Client: The target is a LOG family protein from Thermoprotei: MQIGIAAHSGEVSEELKERAKRFVDEVSSCKKVRLLLGGYWGLMKIVVDEALNKGLPVVLFLPIEREEVEIPEEVIKVYTGCEFRCRSVMLVRSSDILVSLGGGVGTQIELFMAYAMGKPVYSLYKTGLSTDNLKQAYPEYFDDRQIVKIKYFDDEIKMANAICNENIEKRRINFG

The starting minibinder is: GRFFSLEITSDMDFFDFVMAFVAEFFDMYFYNNDTPDNYDEKLLDKEFNKLFFEAHADWLAAQQ

Modelled complex:
């Protein structure tokens, strides 16, 4: 199962770093998973480092703006040649599910893309970040077509366990 | 400065709307902030959320 991880690109609290590590540890024990992320900085770096510590495969979809970042050799690097937004489309399309561990603009855009593509969407809240606003604004769906139900969690362990029980079948591509 | 201006049409699906919104938001942001070496991420996120929630409500209304 390929889990797309949308995570904050900037500084985060020590508590959120620990929650992200607990999430990674829990999913590492339930299924054969690969983690897909957009970079090696901010909260994404915490996730990648913990995934490598647990022996999980990691694939990074790198935007053309950040090809200079030094990344561990074990990480599979996809140099998309695209700017941040175009890179995010490739990341989300390649994911079986999309998980937010909290973030801002970029994280929210990836959640919106995943919903539009019909990917299962999991979002952590009570993170102190802007993604926390989504649950109140959009409790279940982003539009009237109800493409997928957005699953919100305030407990990263419960979220990981819900993902472990996710039945991933070949899904039809949603074009809108 | 440049103001946020997005034309919403009834034939936009959610992905079309999101991509059009994102394009206009960053167009406005970079126009108003030519070389932002140090920006306030919380202020950027607040502006994005405010404009997105307003534009999304307009888009939903156009779907009816």
């Amino acid at each position: 199962m390929q889990i797309g991880i949308a995570a904050h690109s900037g500084e985060v609290s020590e508590e959120l770093k620990e929650r992200a590590k607990r999430f990674v540890d829990e999913v590492s024990s339930c299924k054969k998973v690969r983690l897909l992320l957009g970079g090696y900085w901010g909260l994404m770096k915490i996730v990648v480092d913990e995934a490598l510590n647990k022996g999980l495969p990691v694939v990074l979809f790198l935007p053309i703006e950040r090809e200079e970042v030094e990344i561990p050799e074990e990480v599979i690097k996809v140099y998309t040649g695209c700017e941040f937004r175009c890179r995010s489309v490739m990341l989300v399309r390649s994911s079986d599910i999309l998980v937010s561990l909290g973030g801002g603009v970029g994280t929210q855009i990836e959640l919106f893309m995943a919903y539009a593509m019909g990917k299962p969407v999991y979002s952590l809240y009570k993170t102190g970040l802007s993604t926390d606003n989504l649950k109140q604004a959009y409790p279940e769906y982003f539009d009237d077509r109800q493409i997928v139900k957005i699953k919100y969690f305030d407990d990263e362990i419960k979220m990981a366990n819900a993902i472990c029980n996710e039945n991933i079948e070949k899904r039809r591509i949603n074009f809108g | 400065g440049r103001f946020f201006s997005l034309e919403i049409t009834s034939d936009m699906d959610f992905f079309d709307f999101v991509m059009a919104f994102v394009a206009e938001f960053f167009d406005m942001y970079f126009y108003n902030n030519d070389t932002p070496d140090n920006y306030d991420e919380k202020l950027l996120d607040k502006e994005f959320n405010k404009l997105f929630f307003e534009a999304h409500a307009d888009w939903l209304a156009a779907q009816q």

Consultant: Every structure and outcome here is a computed prediction, untested by experiment.

Client: V18, in the binder's first helix, rests against target F112. If the V18→G mutant were made, would it lose grip?

Consultant: Yes, its predicted grip loosens, and no reliable bound arrangement emerges. Glycine probably both uncovers the target's ring and destabilizes the helix.

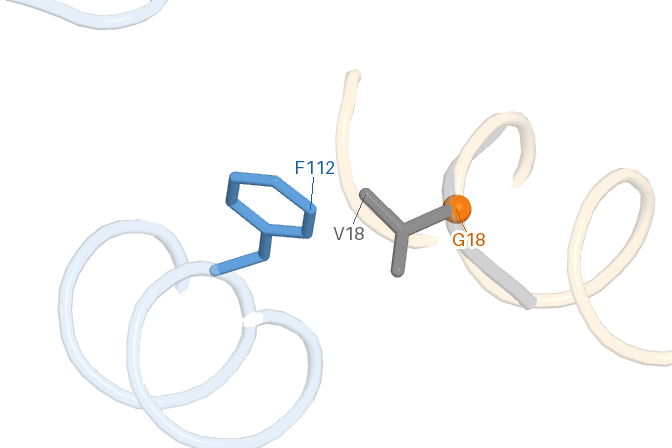
V18→G overlaid on the earlier pose near target F112, with the old residue gray, the new orange and the target blue. The close-ups each come from a single predicted structure, whose polar contacts are dashed; a bond that most other predictions lack is treated as absent in the text.

Client: F53, in the binder's second helix, lies against target N133, A137 and Y138. Would F53→K disrupt binding?

Consultant: Yes, modelled binding suffers, and the binder's placement becomes uncertain. A charged lysine may be a poor partner for the alanine and tyrosine there.

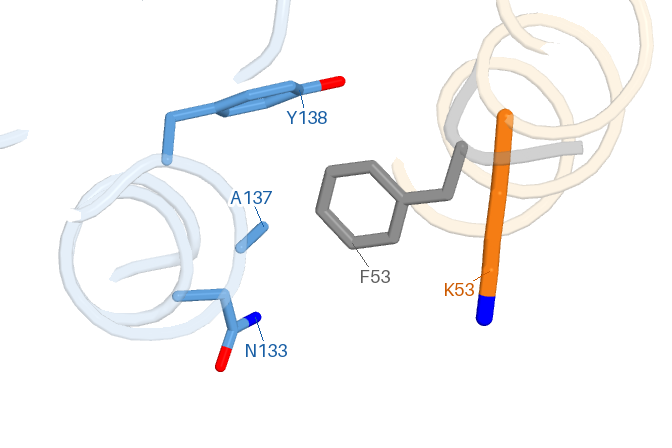
F53→K beside target N133, A137 and Y138.

Client: On the same helix, F48 touches target V105 and I109. Does F48→V compromise binding?

Consultant: Yes, it is predicted to, with no dependable pose. Valine is probably too short to reach those nonpolar residues, and it suits helices less well.

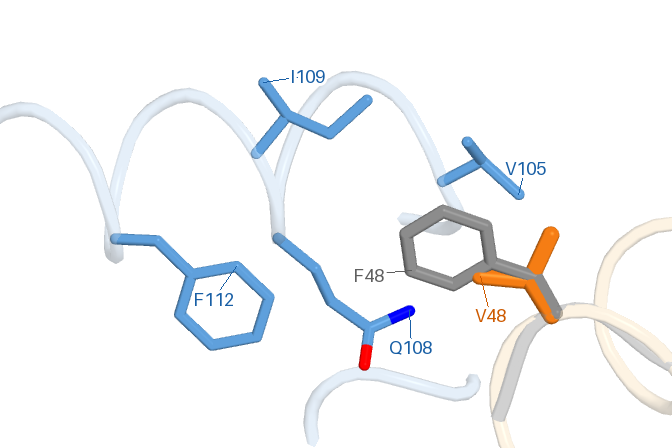
F48→V overlaid on the earlier pose, with target V105, Q108, I109 and F112.

Client: Near that helix's end, L60 meets target D143. Would the L60→M mutant lose grip?

Consultant: No, its predicted grip tightens, making it the working design. Methionine still meets D143, while binder F14, F26 and F48 gain contacts with target D143, I109 and Q108, respectively. The flexible, unbranched chain may let both helices settle closer.

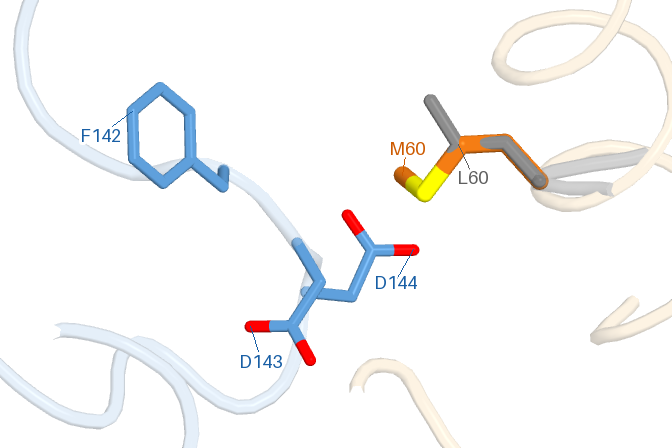
L60→M beside target F142, D143 and D144.

Client: Binder loop residue D13 grazes target F175 and G176, and F53 still lies against target N133, A137 and Y138. Would D13→P + F53→I disrupt binding?

Consultant: Yes, predicted binding falls sharply, leaving no trustworthy pose. Proline could distort the loop, or isoleucine could fit the helix poorly, but their effects cannot be separated.

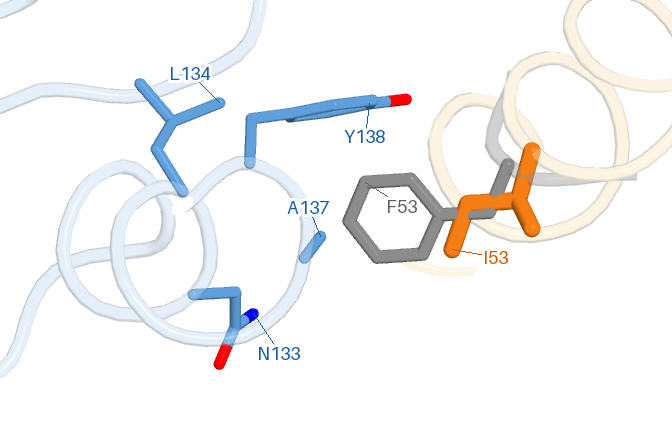
F53→I beside target N133, L134, A137 and Y138.

Client: The binder's first-helix Y29 has no stable target contact, while its second-helix W59 leans on target D143. Does Y29→F + W59→Y compromise binding?

Consultant: No, it's a predicted improvement, and both changes are kept. F29 makes no lasting contact, whereas Y59 touches D143 and adds a hydrogen bond to it. Binder M19 picks up target V89, although D45 loses its hold on target S130 and the V105 backbone, and F48 leaves target Q108. Tyrosine's hydroxyl suits a carboxylate, but neither change is tested alone.

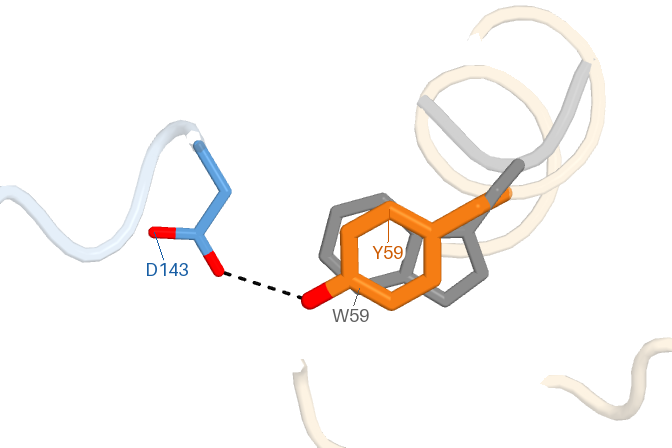
W59→Y beside target D143.

Client: In the binder's opening loop, M12 brushes target R145, and D13 now hydrogen-bonds to the backbone of target G176. Would the M12→W + D13→E mutant lose grip?

Consultant: Yes, its expected grip loosens greatly, and its position is unclear. Tryptophan may crowd the loop, or the longer glutamate may misplace that bond.

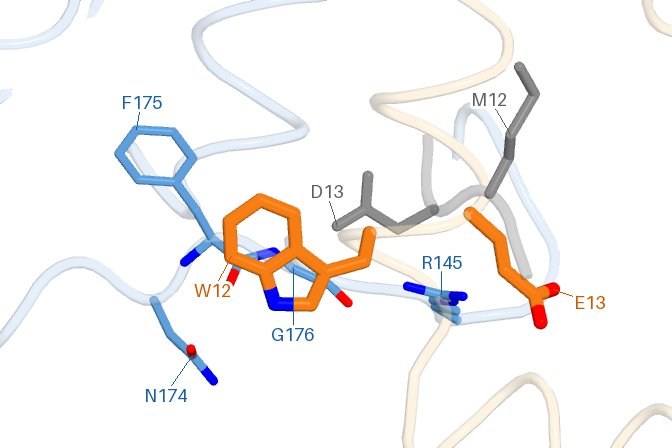
M12→W + D13→E overlaid on the earlier pose, with target R145, N174, F175 and G176.

Client: H56, in the binder's second helix, touches target Y138 and hydrogen-bonds to the backbone of target F142. Would H56→I disrupt binding?

Consultant: Yes, computed binding is badly disrupted. Isoleucine keeps the Y138 contact but lacks the hydrogen bond. The site seems to favor histidine's combination of compact, flat shape and polarity.

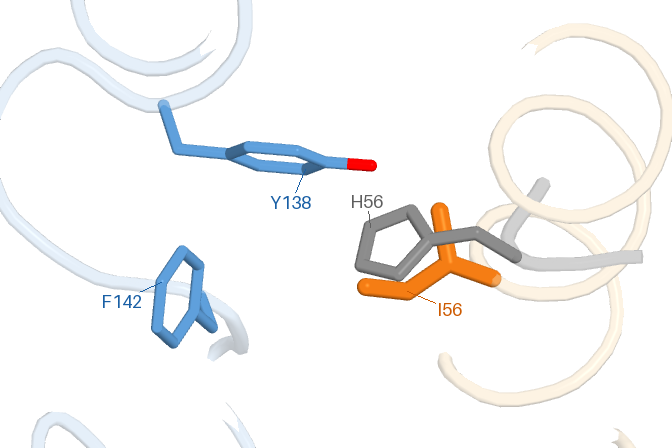
H56→I beside target Y138 and F142.

Client: D37, in the binder's connecting loop, has no regular partner, while Y59 hydrogen-bonds to target D143. Does D37→W + Y59→R compromise binding?

Consultant: Yes, severely in the prediction, which gives no clear pose. Arginine might seem a natural partner for aspartate, but may not replace the ring's packing. Removing a negative charge near target R66 could also be responsible.

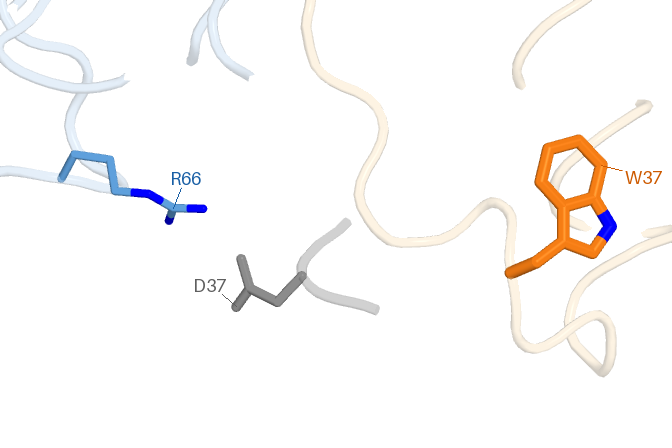
D37→W overlaid on the earlier pose, with target R66.

Client: F3, in the binder's opening loop, makes no sustained contact. Would the F3→E mutant lose grip?

Consultant: No, its modelled grip tightens, and E3 joins the working design. It has no stable partner either, though binder F48 regains target Q108. Glutamate may suit an exposed position better, but the contacts offer little explanation.

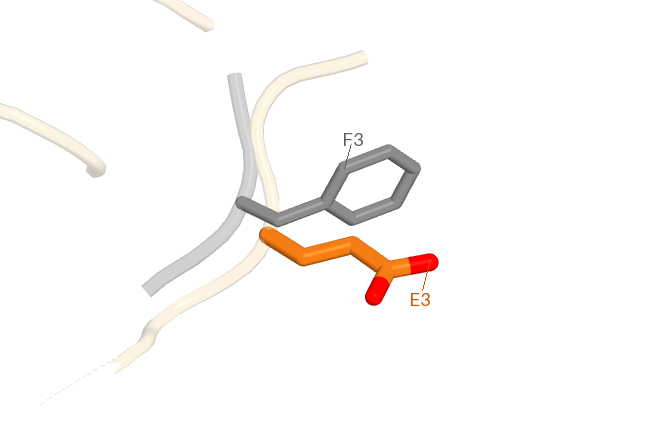
F3→E, with no target residue close enough to draw.

Client: The binder's second-helix N49 hydrogen-bonds to target Q108. Would N49→M disrupt binding?

Consultant: Yes, predicted binding weakens. Methionine touches target Q108 and N133, binder F52 gains target Y138, and binder F53 gains target A137 and Y138. The extra packing apparently cannot make up for losing the hydrogen bond between two amides.

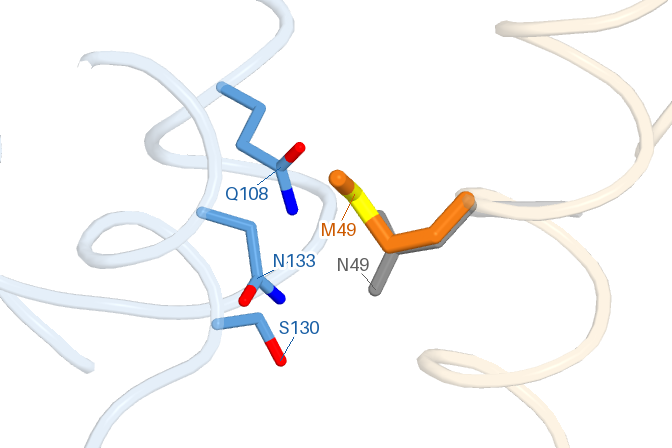
N49→M beside target Q108, S130 and N133.

Client: Binder H56 holds target Y138 and the F142 backbone, while Q63, at the helix's end, skims target R145. Does H56→W + Q63→K compromise binding?

Consultant: Yes, the predicted loss is large. W56 keeps both interactions, and K63 has no stable contact. Binder F14, L44 and F48 lose target A116, V105 and Q108, respectively. The larger ring may shift the binder, though lysine could contribute.

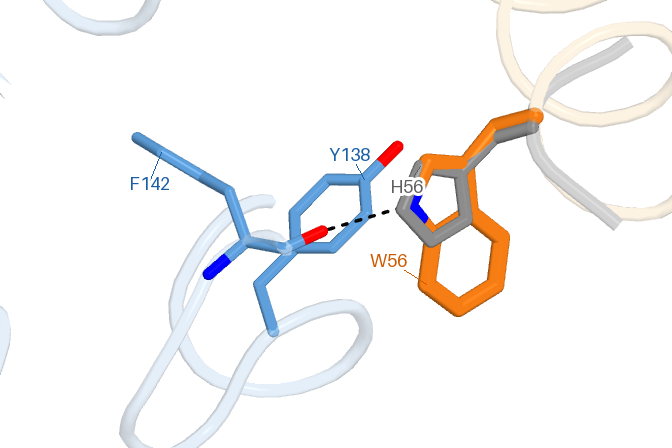
H56→W beside target Y138 and F142.

Client: The binder's first-helix F14 nestles among target F112, Y115, A116, F142 and D143, and its second-helix L44 touches target V105. Would the F14→L + L44→Y mutant lose grip?

Consultant: Yes, its computed grip is far weaker, with no convincing placement. Leucine may underfill the aromatic pocket, tyrosine may crowd V105, or both.

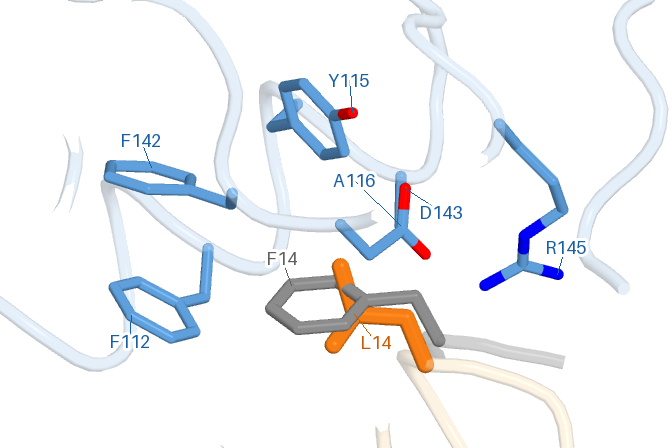
F14→L among target F112, Y115, A116, F142, D143 and R145.

Client: P36, in the binder's connecting loop, has no consistent target contact. Would P36→E disrupt binding?

Consultant: No, predicted binding looks about the same, so the working design keeps proline. Glutamate finds no lasting partner, and binder F48 loses target Q108 at no evident cost.

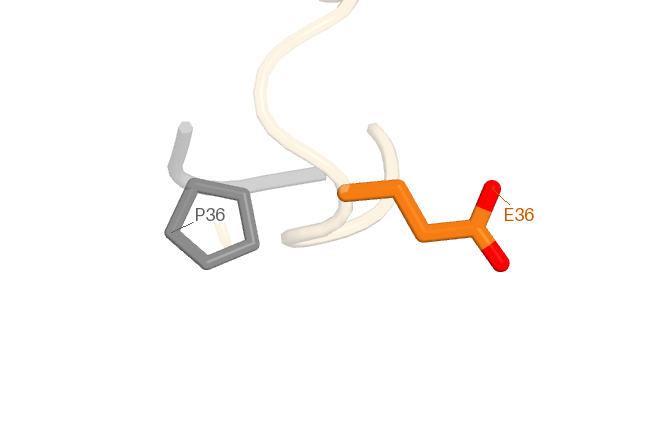
P36→E, with the earlier binder overlaid on the new pose and no target residue nearby.

Client: The binder's first-helix F15 sits on target A116. Does F15→R compromise binding?

Consultant: Yes, modelled binding is much poorer. Arginine still reaches A116, but binder F14, M19 and F48 lose target A116, M113 and Q108, respectively. A charge on this nonpolar patch probably unsettles the surrounding packing.

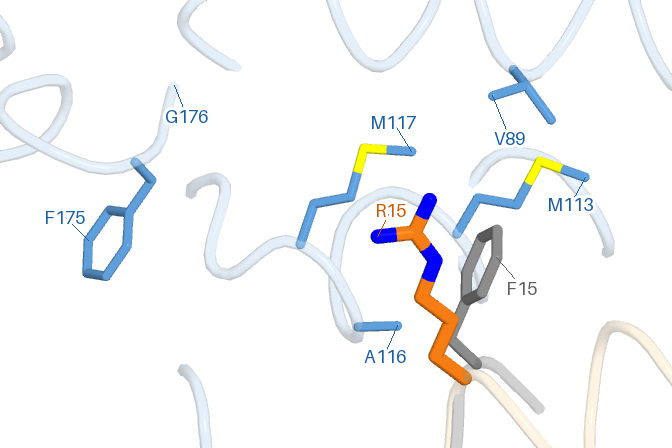
F15→R near target V89, M113, A116 and M117.

Client: Binder L44 touches target V105, and F53 now only grazes target Y138. Would the L44→M + F53→L mutant lose grip?

Consultant: No, its expected grip is roughly unchanged, and neither change is kept. M44 retains V105, while L53 brushes target A137 and Y138. Both positions seem to tolerate these nonpolar replacements.

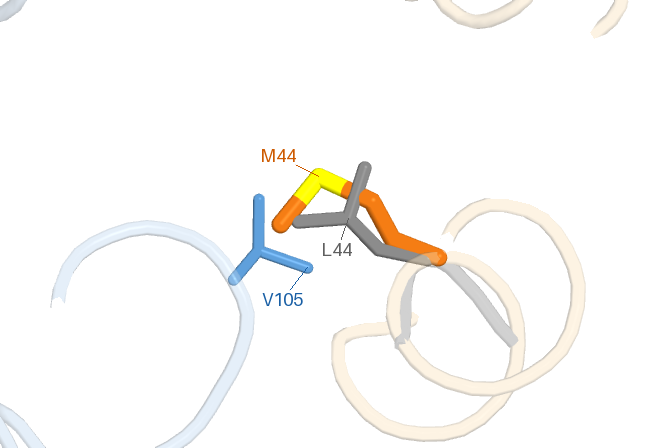
L44→M beside target V105.

Client: Neither D34 in the binder's connecting loop nor D58 in its second helix steadily touches the target. Would D34→G + D58→K disrupt binding?

Consultant: No, predicted binding improves, and both enter the working design. Neither new residue engages the target, so contacts don't explain it. Glycine might ease the turn, or the acidic binder might benefit from less negative charge.

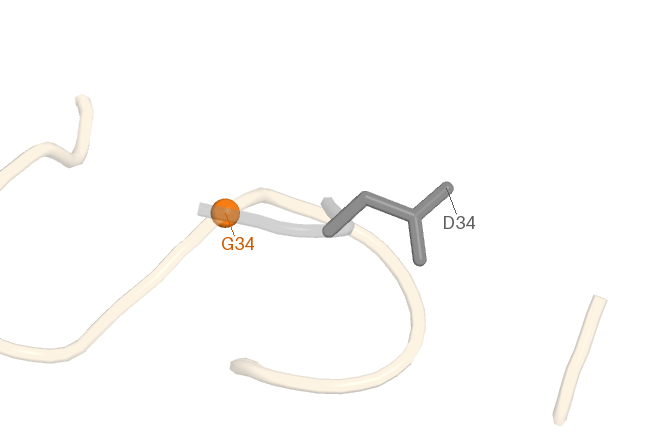
D34→G, with no target residue close enough to draw.

Client: Binder H56 still engages target Y138 and the F142 backbone. Does H56→Y compromise binding?

Consultant: Yes, computed binding is weaker. Tyrosine preserves both interactions and also packs against F142, yet binder F14 loses target A116 and F48 loses target Q108. As with tryptophan, this suggests that size matters even when the hydrogen bond survives.

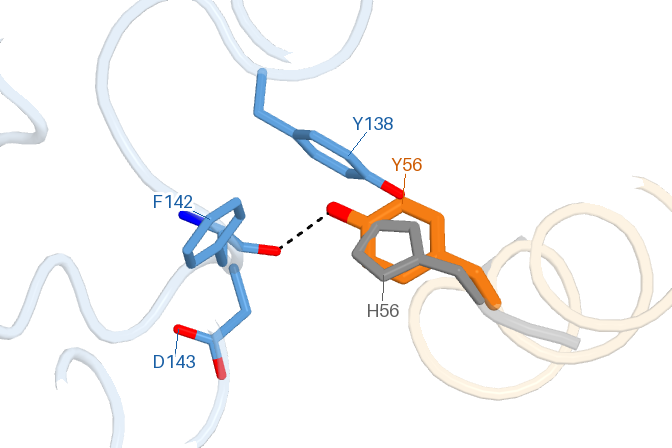
H56→Y beside target Y138, F142 and D143.

Client: Which design is best overall?

Consultant: The one carrying F3→E + Y29→F + D34→G + D58→K + W59→Y + L60→M, which has a confidently modelled interface and is predicted to bind far better than the start: GREFSLEITSDMDFFDFVMAFVAEFFDMFFYNNGTPDNYDEKLLDKEFNKLFFEAHAKYMAAQQ

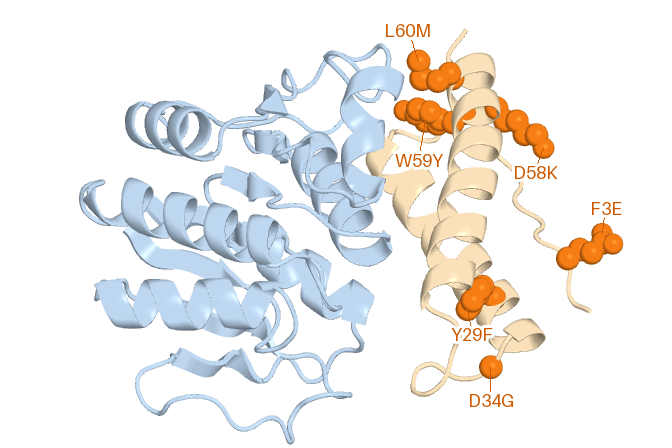
The final complex, with the target pale blue, the binder pale orange and side chains differing from the start as orange spheres.

Client: What does this target want from a binder?

Consultant: The predictions favor a nonpolar face spread over two helices. On the first, F14 fills the pocket around target F112, Y115 and F142, F15 covers target A116, and V18 meets target F112. Binder M19, V22 and F26 extend this face over target M113, I109 and V105, though they are never varied. On the second, a large ring at F48 spans target V105, Q108, I109 and F112.

Around that core, they favor well-fitted polar partners: binder N49 for target Q108, H56 for the target's F142 backbone, and probably Y59 for target D143, with flexible M60 alongside. In the final model, binder D37 also forms a salt bridge with target R66, and D45 hydrogen-bonds to target S130.

They argue against shrinking binder V18 or F48, putting a positive charge at 15 or 53, trading N49's hydrogen bond for packing, or replacing H56 with a nonpolar or bulkier side chain.